Binder mutations against a Knr4/Smi1-like protein

A loop tyrosine, offering both its aromatic ring and its backbone to a partner, marks this largely acidic site on a Knr4/Smi1-like domain-containing protein from Bacillales. Every structure and binding effect described here was predicted by computation, not measured.

Target sequence: MNYLEEIKNSHAETFDGVSEKEVQQAEEKLGMMFPKTYRDIVKEFGSVEVDSEEIFGLGVEGYLNVVETTLKEREVSQGKLNGYIVLQNIGMEGILIVVDEQDRVFEYQLGEFRNLLSTTAEYIKSLL

Starting minibinder, 91 residues: HEVVEVEAEVDDFEDLVREILEEAGLDVEDIEVLEAIEKRLGMKIWEAFVLTDKGQVRIRGKKKGRKLRVEAVGDEEAEEKVMEAVRRILQ

Predicted structure:
């Protein structure tokens, strides 16, 4: 079973998907390609929420929009998050979940990255 | 975790959250409220990150049409007090 089917058949909440053109426009704004499994998930579901865990995406404005939030966090980090997409804000401790073009997911806190050894899909699956 | 769904209008989600926290008897040490809009579904979403004297709690509101869904997730005591307050205020 692929990860799209796992999300669809789960208790996760999703929005409407977005077009390939919308993804390409987001990639242009961020100056990087969406990694494979994140790209697939955003196209199919827009944004995904598993219980209290919100994964940023497209088709939504504000804090759940991945372009808006990634650009904000790149500025706040003084460029340390260039080349990363912000997937999730864990909370008040300043912990972010981020991913690079190679679909490697990291925990980012206070300028330091901790590799979670997961693709975006594997990370989201661990929340299910 | 519990979700309370009611028919309600929301003028200012931060004001609602502060009312909930007061009803819950929690002292607010820090609060940040964020907003998102999904226009295709006609939905507004709010997320309040709250630090209280009883721990951290996230209070989420989702509004579609006349319906408001409210949920909280956090440290057990803060979460329980918040949801008790939500039920008293909104139901």
């Amino acid at each position: 079973m692929n990860y799209l089917e796992e999300i669809k058949n789960s208790h996760a909440e999703t929005f409407d998907g977005v077009s390939e053109k919308e993804v390409q426009q987001a990639e242009e704004k961020l100056g990087m390609m969406f990694p494979k499994t994140y790209r697939d998930i955003v196209k199919e579901f827009g944004s995904v929420e598993v219980d209290s865990e919100e994964i940023f995406g497209l088709g939504v404005e504000g804090y759940l929009n991945v372009v808006e939030t990634t650009l904000k966090e790149r500025e706040v980090s003084q460029g340390k998050l260039n080349g990363y997409i912000v997937l999730q804000n864990i909370g008040m401790e300043g912990i972010l979940i981020v991913v690079d073009e190679q679909d490697r997911v990291f925990e980012y806190q206070l300028g330091e990255f901790r590799n979670l050894l997961s693709t975006t899909a594997e990370y989201i699956k661990s929340l299910l | 975790h519990e979700v309370v769904e009611v028919e309600a209008e929301v003028d200012d989600f931060e004001d609602l959250v502060r009312e909930i926290l007061e009803e819950a008897g929690l002292d607010v040490e820090d609060i940040e409220v964020l907003e998102a809009i999904e226009k295709r579904l006609g939905m507004k979403i709010w997320e309040a990150f709250v630090l209280t004297d009883k721990g951290q709690v996230r209070i989420r509101g989702k509004k579609k049409g006349r319906k408001l869904r409210v949920e909280a997730v956090g440290d057990e005591e803060a979460e329980e007090k918040v949801m008790e307050a939500v039920r008293r205020i909104l139901q």

In the starting model, the binder's second strand lay along a target loop, making backbone hydrogen bonds to Glu61 and Tyr63. The binder loop that followed reached the target's Phe15 and Asp16, while basic residues on the fourth and fifth strands met target glutamates. Each round made one mutation in the parent sequence, the best binder up to that point, and was judged against it.

1. Arg58→Pro was expected to hurt binding. On the fourth strand, the arginine had only grazed the target's Ser52, Glu53 and Ile90, and proline kept no lasting contact. Binder Lys39 also stopped resting against target Glu61. Proline lacks the backbone NH used in strand pairing, so a disturbed sheet may have mattered more than those light contacts. Arg58 stayed.

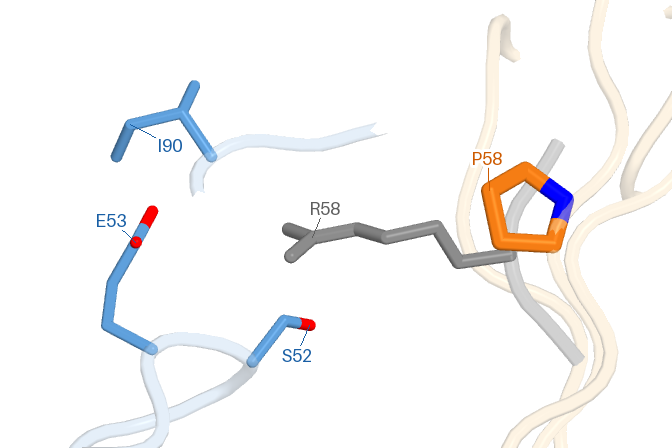
Arg58→Pro, with the old side chain in gray, the new one in orange, and target Ser52, Glu53 and Ile90 in blue. Throughout, dashed lines are the polar contacts of just the one model drawn; the text counts only contacts that most of the models share.

2. Glu38→Gly was also expected to hurt, and was dropped. This second-strand glutamate had lain against the target's Phe15, Gly59 and Val60, whereas glycine merely brushed Phe15 and Val60. Nearby, binder Arg40 lost its hydrogen bonds to the backbone of target Asp16 and Gly17. Removing the side chain probably cost contact surface and loosened the end of the strand.

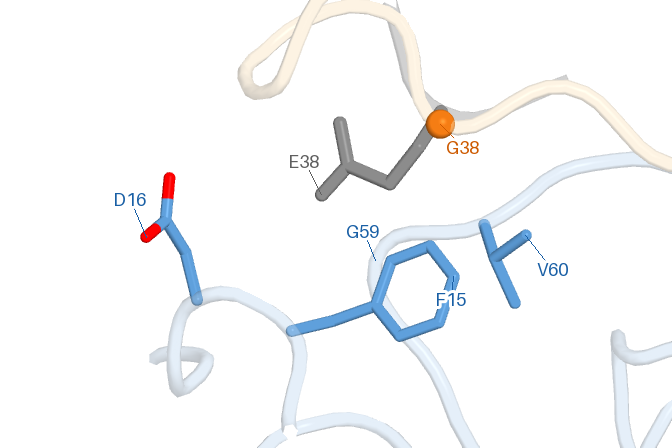
Glu38→Gly beside target Phe15, Asp16, Gly59 and Val60.

3. Arg60→Lys was expected to help, and it entered the parent sequence. At this fourth-strand position, both residues formed salt bridges with the target's Glu49 and Glu54 and a hydrogen bond to the backbone of its Ser52. Lysine still leaned on Glu54 but no longer on Ser52. Either positive charge complements this acidic patch, and the contacts did not explain lysine's advantage.

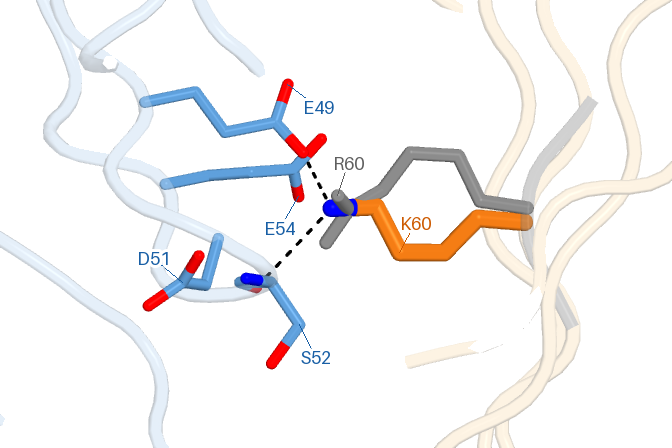
Arg60→Lys with target Glu49, Asp51, Ser52 and Glu54.

4. Arg40→Asn, in the loop after the second strand, was expected to hurt. Arginine had hydrogen-bonded to the backbone of target Asp16 and Gly17 and rested against Asp16 and Gly59. Asparagine hardly reached Asp16 and was presumably too short to replace those links. A new contact between binder Ile45 and target Phe15 did not compensate, so Arg40 remained.

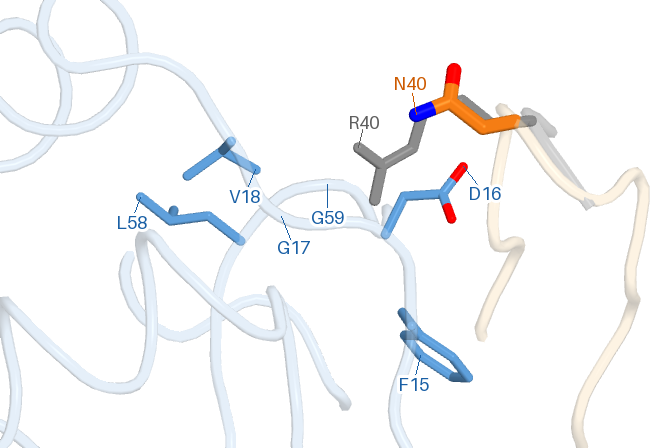
Arg40→Asn among target Phe15, Asp16, Gly17 and Gly59.

5. Glu38→His was expected to make little difference. Histidine kept the contacts with target Phe15 and Val60 and removed a negative charge near target Asp16. However, binder Arg40 lost its hold on Asp16, and binder Ile45 drew away from target Tyr63. Gains and losses may have cancelled, and the parent sequence stood.

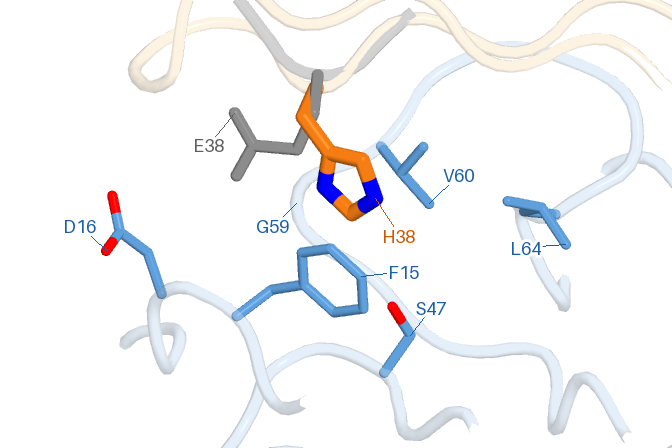
Glu38→His near target Phe15, Asp16, Val60 and Leu64.

6. Glu47→Val, on the third strand, was expected to help and was carried forward. Glutamate had touched and hydrogen-bonded to target Tyr63, but it also sat close to the negative charge of target Glu54. Valine gave up the hydrogen bond and stayed against the tyrosine. Elsewhere, binder Phe49 met target Asn89, and binder Arg58 gained hydrogen bonds to the backbone of target Ser52 and Ile90. Relief of repulsion, perhaps aided by valine's preference for strands, plausibly let the sheet fit better.

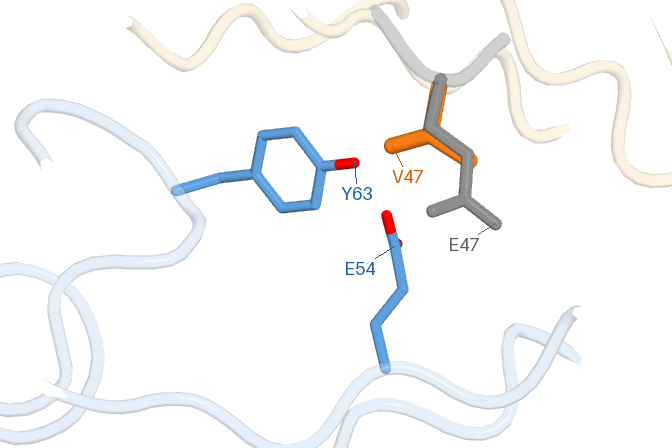
Glu47→Val with target Glu54 and Tyr63.

7. Glu38→His, now alongside Val47, was expected to be neutral and was not kept. Histidine again covered target Phe15 and Val60. Binder Arg40 traded its hydrogen bonds to the backbone of target Asp16 and Gly17 for a salt bridge with Asp16, apparently an even exchange.

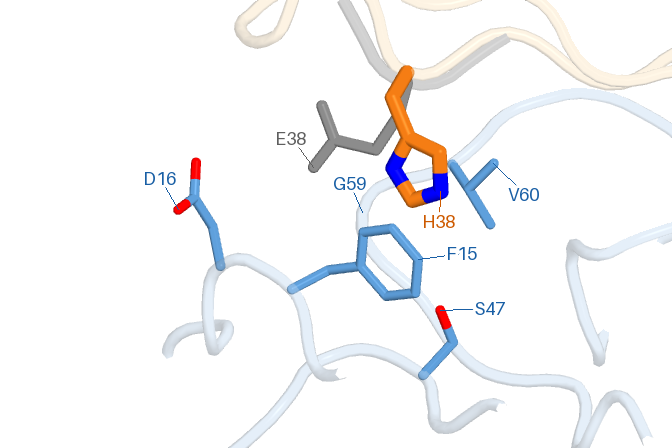
Glu38→His beside target Phe15, Asp16, Gly59 and Val60.

8. Lys60→Arg was expected neither to help nor to hurt. Both side chains paired with target Glu49 and Glu54, although with arginine here, binder Arg40 lost a hydrogen bond to the backbone of target Gly59. Lysine stayed, but its advantage in round 3 seemed to depend on the surrounding sequence.

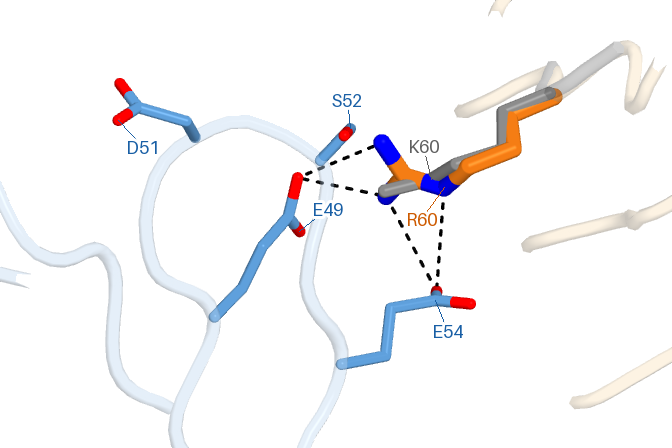
Lys60→Arg among target Glu49, Asp51, Ser52 and Glu54.

9. For Glu38→Ser, no real change in binding was expected. Serine held the contact with target Phe15 but not Val60. Binder Arg40 let go of target Asp16 and formed a salt bridge with target Glu22. Set beside the glycine result, this suggested that even a small side chain sufficed here. Glu38 was retained.

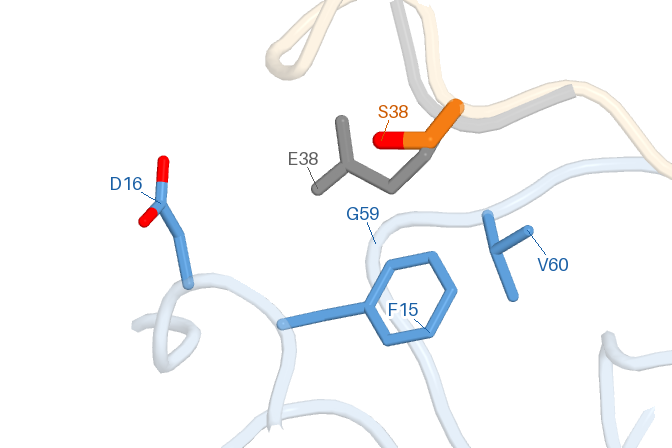
Glu38→Ser with target Phe15, Asp16, Gly59 and Val60.

10. Ile37→Asp left expected binding about the same and was set aside. Both residues joined the second strand to target Glu61 by a backbone-to-backbone hydrogen bond, though binder Phe49 lost touch with target Asn89. Because position 37 engaged the target through its main chain, it could probably absorb this sharp change in chemistry.

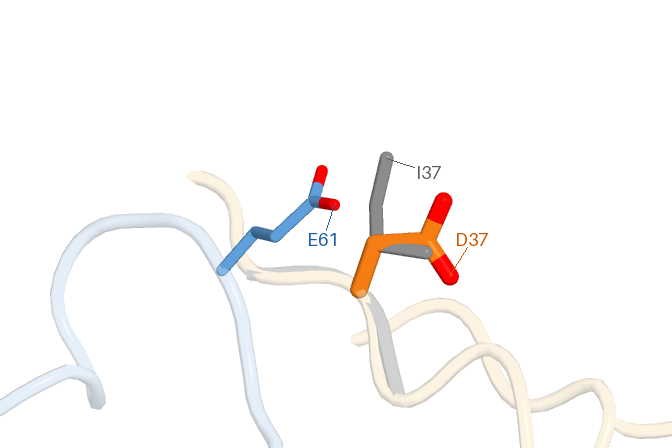
Ile37→Asp beside target Glu61.

11. Ile37→Val was likewise expected to be neutral. The backbone hydrogen bond with target Glu61 persisted, and no other contact shifted. Valine is branched like isoleucine but one carbon smaller, and that carbon appeared to add nothing at the interface. Ile37 stayed.

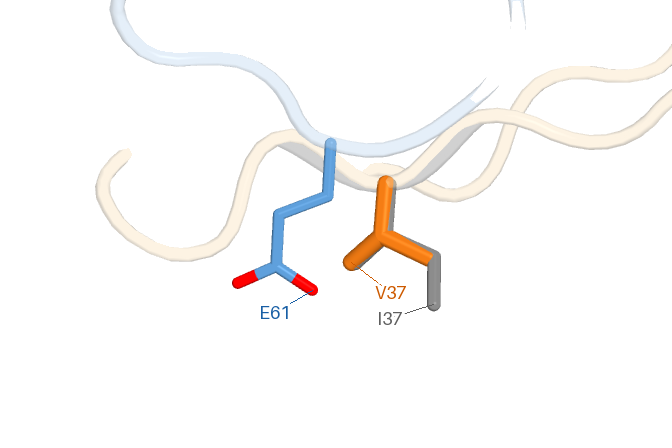
Ile37→Val beside target Glu61.

12. Arg69→Asn, on the fifth strand, was expected to have little effect. The salt bridge to target Glu13 vanished with no stable contact in its place, and binder Phe49 slipped off target Asn89. Binder Lys62 also paired with Glu13, which may have made the arginine dispensable. The parent sequence was unchanged.

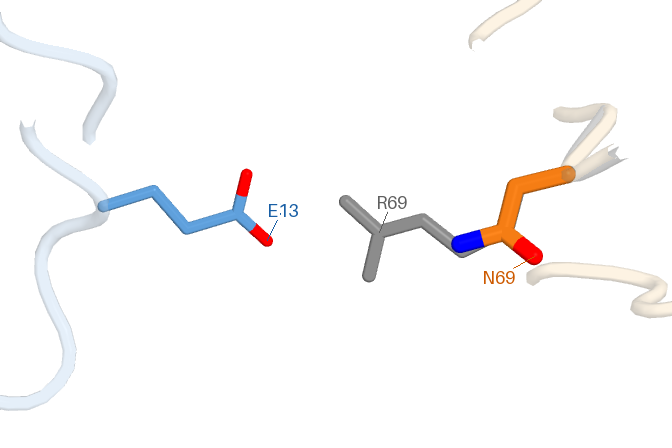
Arg69→Asn with target Glu13.

13. From His1→Lys, neither gain nor loss was expected. The binder's first residue had rested on target Asp51, and lysine only skimmed it, forming no salt bridge despite the opposite charge. Chain ends are often mobile, which could explain the indifference. His1 remained.

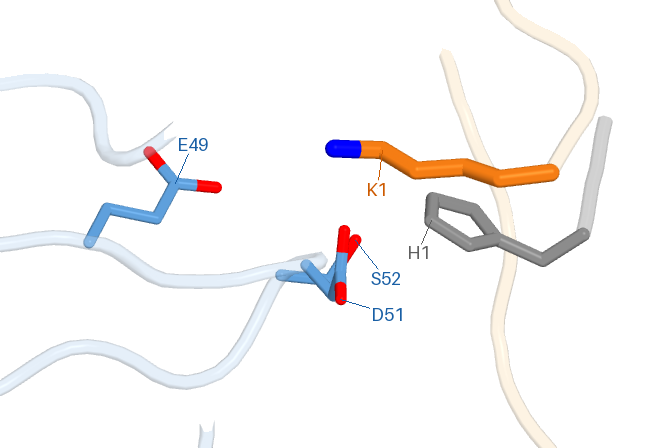
His1→Lys near target Glu49, Asp51 and Ser52.

14. Ile45→Phe, on the third strand, was expected to help and joined the parent sequence. Isoleucine had contacted the target's Tyr63 and Leu64, and the larger ring reached its Phe15 as well. Binder Ala36 and Leu41 gained contacts with target Gly62 and Asp16, respectively, while a few others lapsed, including that of binder Glu38 with Phe15. Phenylalanine probably filled this hydrophobic patch more completely, spanning the target's two aromatic residues.

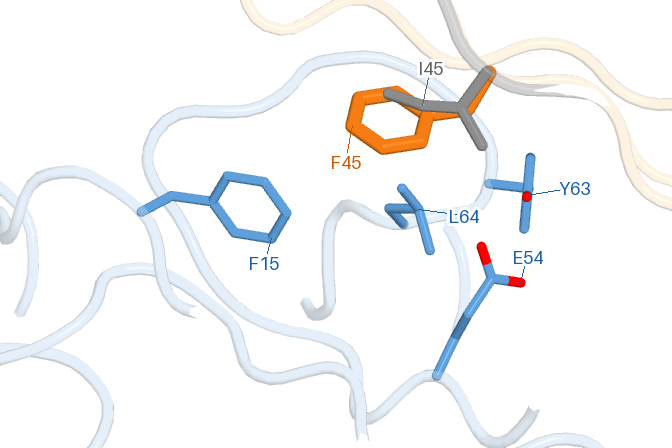
Ile45→Phe among target Phe15, Glu54, Tyr63 and Leu64.

15. Glu38→His, with Phe45 in place, was expected to leave binding much as it was. Glutamate had touched only target Val60, while histidine added Phe15 and a hydrogen bond to the backbone of target Gly59. Binder Arg40 again swapped its bonds to the target backbone for a salt bridge with Asp16, possibly offsetting the gain. Histidine was not adopted.

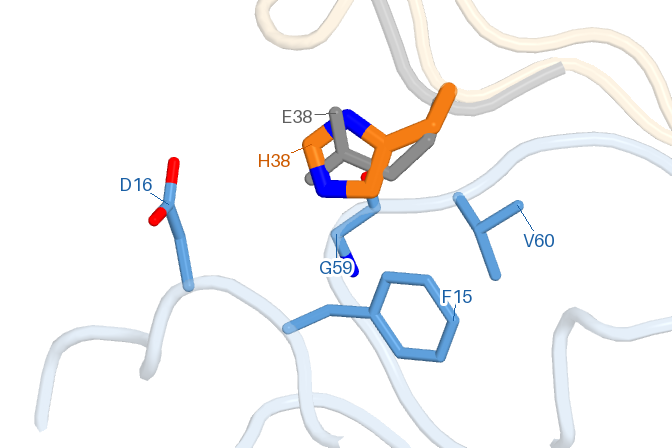
Glu38→His with target Phe15, Asp16, Gly59 and Val60.

16. Lys62→Glu, on the fourth strand, was expected to make no appreciable difference. Salt bridges with target Glu13 and Glu49 gave way to a negative charge near both. Binder Arg58 gained a hydrogen bond to target Ser52, and binder Leu41 parted from target Asp16. These contacts did not explain why the charge reversal was tolerated. Lys62 stayed.

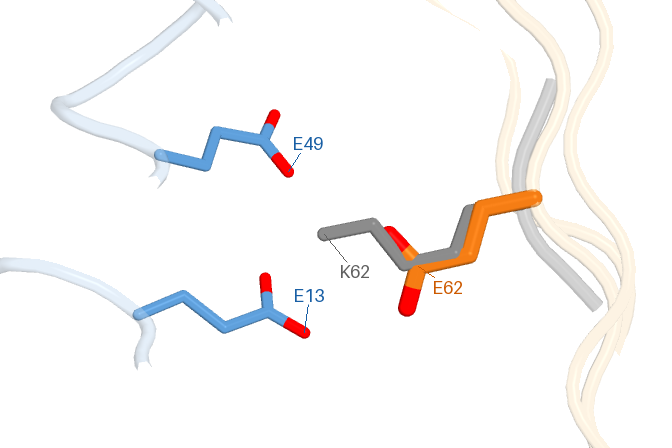
Lys62→Glu beside target Glu13 and Glu49.

17. With Glu35→Asp, binding was expected to hold steady. The second strand kept its backbone hydrogen bond to target Tyr63, although binder Lys39 no longer lay against target Glu61. As at position 37, the main chain seemed to do the work. The mutation was not carried forward.

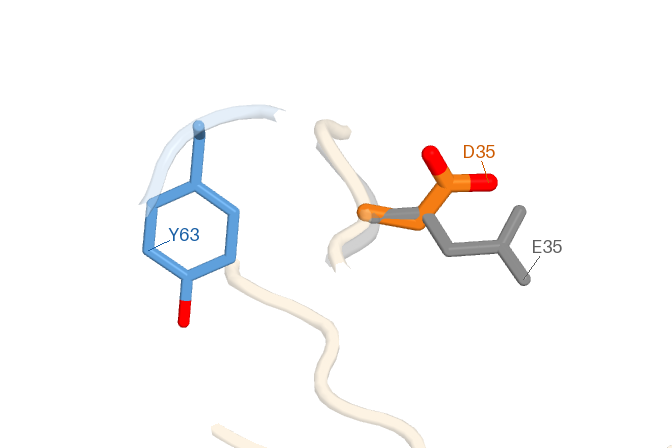
Glu35→Asp with target Tyr63.

18. Glu38→Arg was expected to be about neutral. Arginine retained target Val60, reached Phe15, and hydrogen-bonded to the target's Ser47 and the backbone of its Gly59. Meanwhile, binder Arg40 lost its grip on target Asp16 and Gly17, so the new bonds may simply have replaced old ones. Glu38 remained.

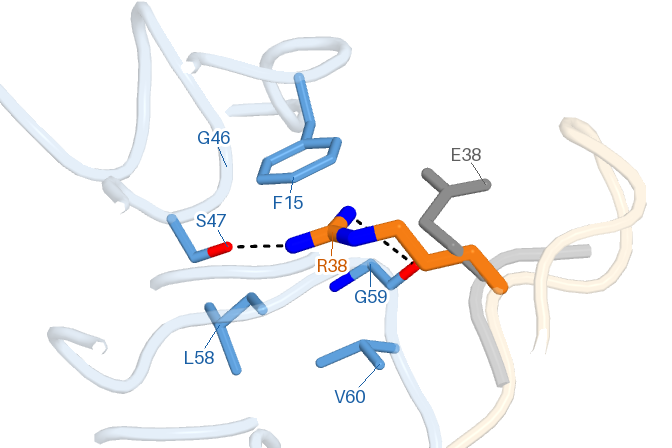
Glu38→Arg among target Phe15, Ser47, Gly59 and Val60.

19. Leu41→Gln was expected neither to help nor to hurt, and the parent sequence stood. This loop leucine had nestled against target Phe15 and Asp16, which the more polar glutamine only grazed. With binder Phe45 also covering Phe15, the leucine may have contributed little.

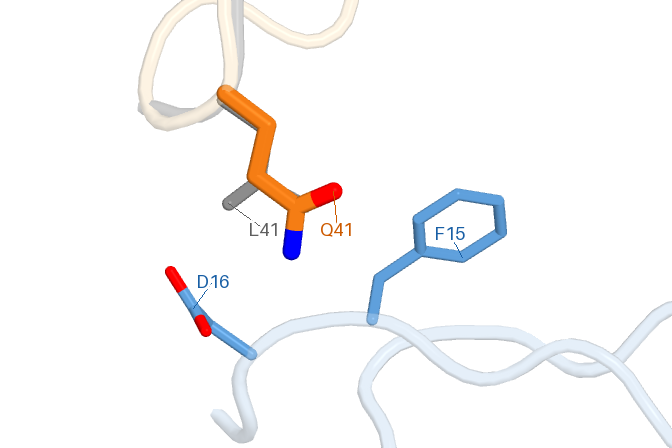
Leu41→Gln beside target Phe15 and Asp16.

The best design overall was the one from round 14, carrying Glu47→Val + Ile45→Phe + Arg60→Lys. It was predicted to bind far better than the starting design, and its interface was modelled with confidence.

Final sequence: HEVVEVEAEVDDFEDLVREILEEAGLDVEDIEVLEAIEKRLGMKFWVAFVLTDKGQVRIKGKKKGRKLRVEAVGDEEAEEKVMEAVRRILQ

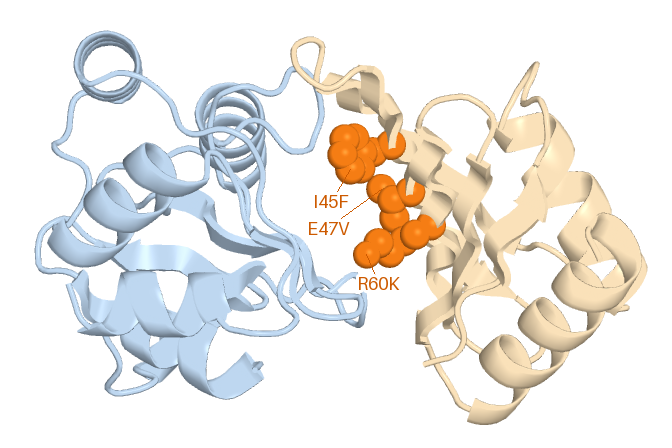
The whole final complex, with the target in pale blue, the binder in pale orange, and the side chains of binder Phe45, Val47 and Lys60 as orange spheres.

Against this target, the predictions favor a binder whose second strand pairs through the backbone at positions 35 and 37 with target Tyr63 and Glu61, with some freedom in those side chains. Beside it, they favor a nonpolar face on the third strand: an aromatic ring at 45 to span target Phe15, Tyr63 and Leu64, and a compact, uncharged residue such as valine at 47. They also favor a long hydrogen-bond donor, arginine, at binder position 40 to reach the target's Asp16 loop. At binder position 60, a positive charge meets target Glu49 and Glu54, with lysine matching or bettering arginine.

Binder position 38 accepted acidic, basic and small polar side chains, and the single mutations at 1, 41, 62 and 69 mattered little, even when salt bridges were lost. The predictions argue against an acid at 47 next to target Glu54, glycine at 38, proline at 58, and a short side chain such as asparagine at 40.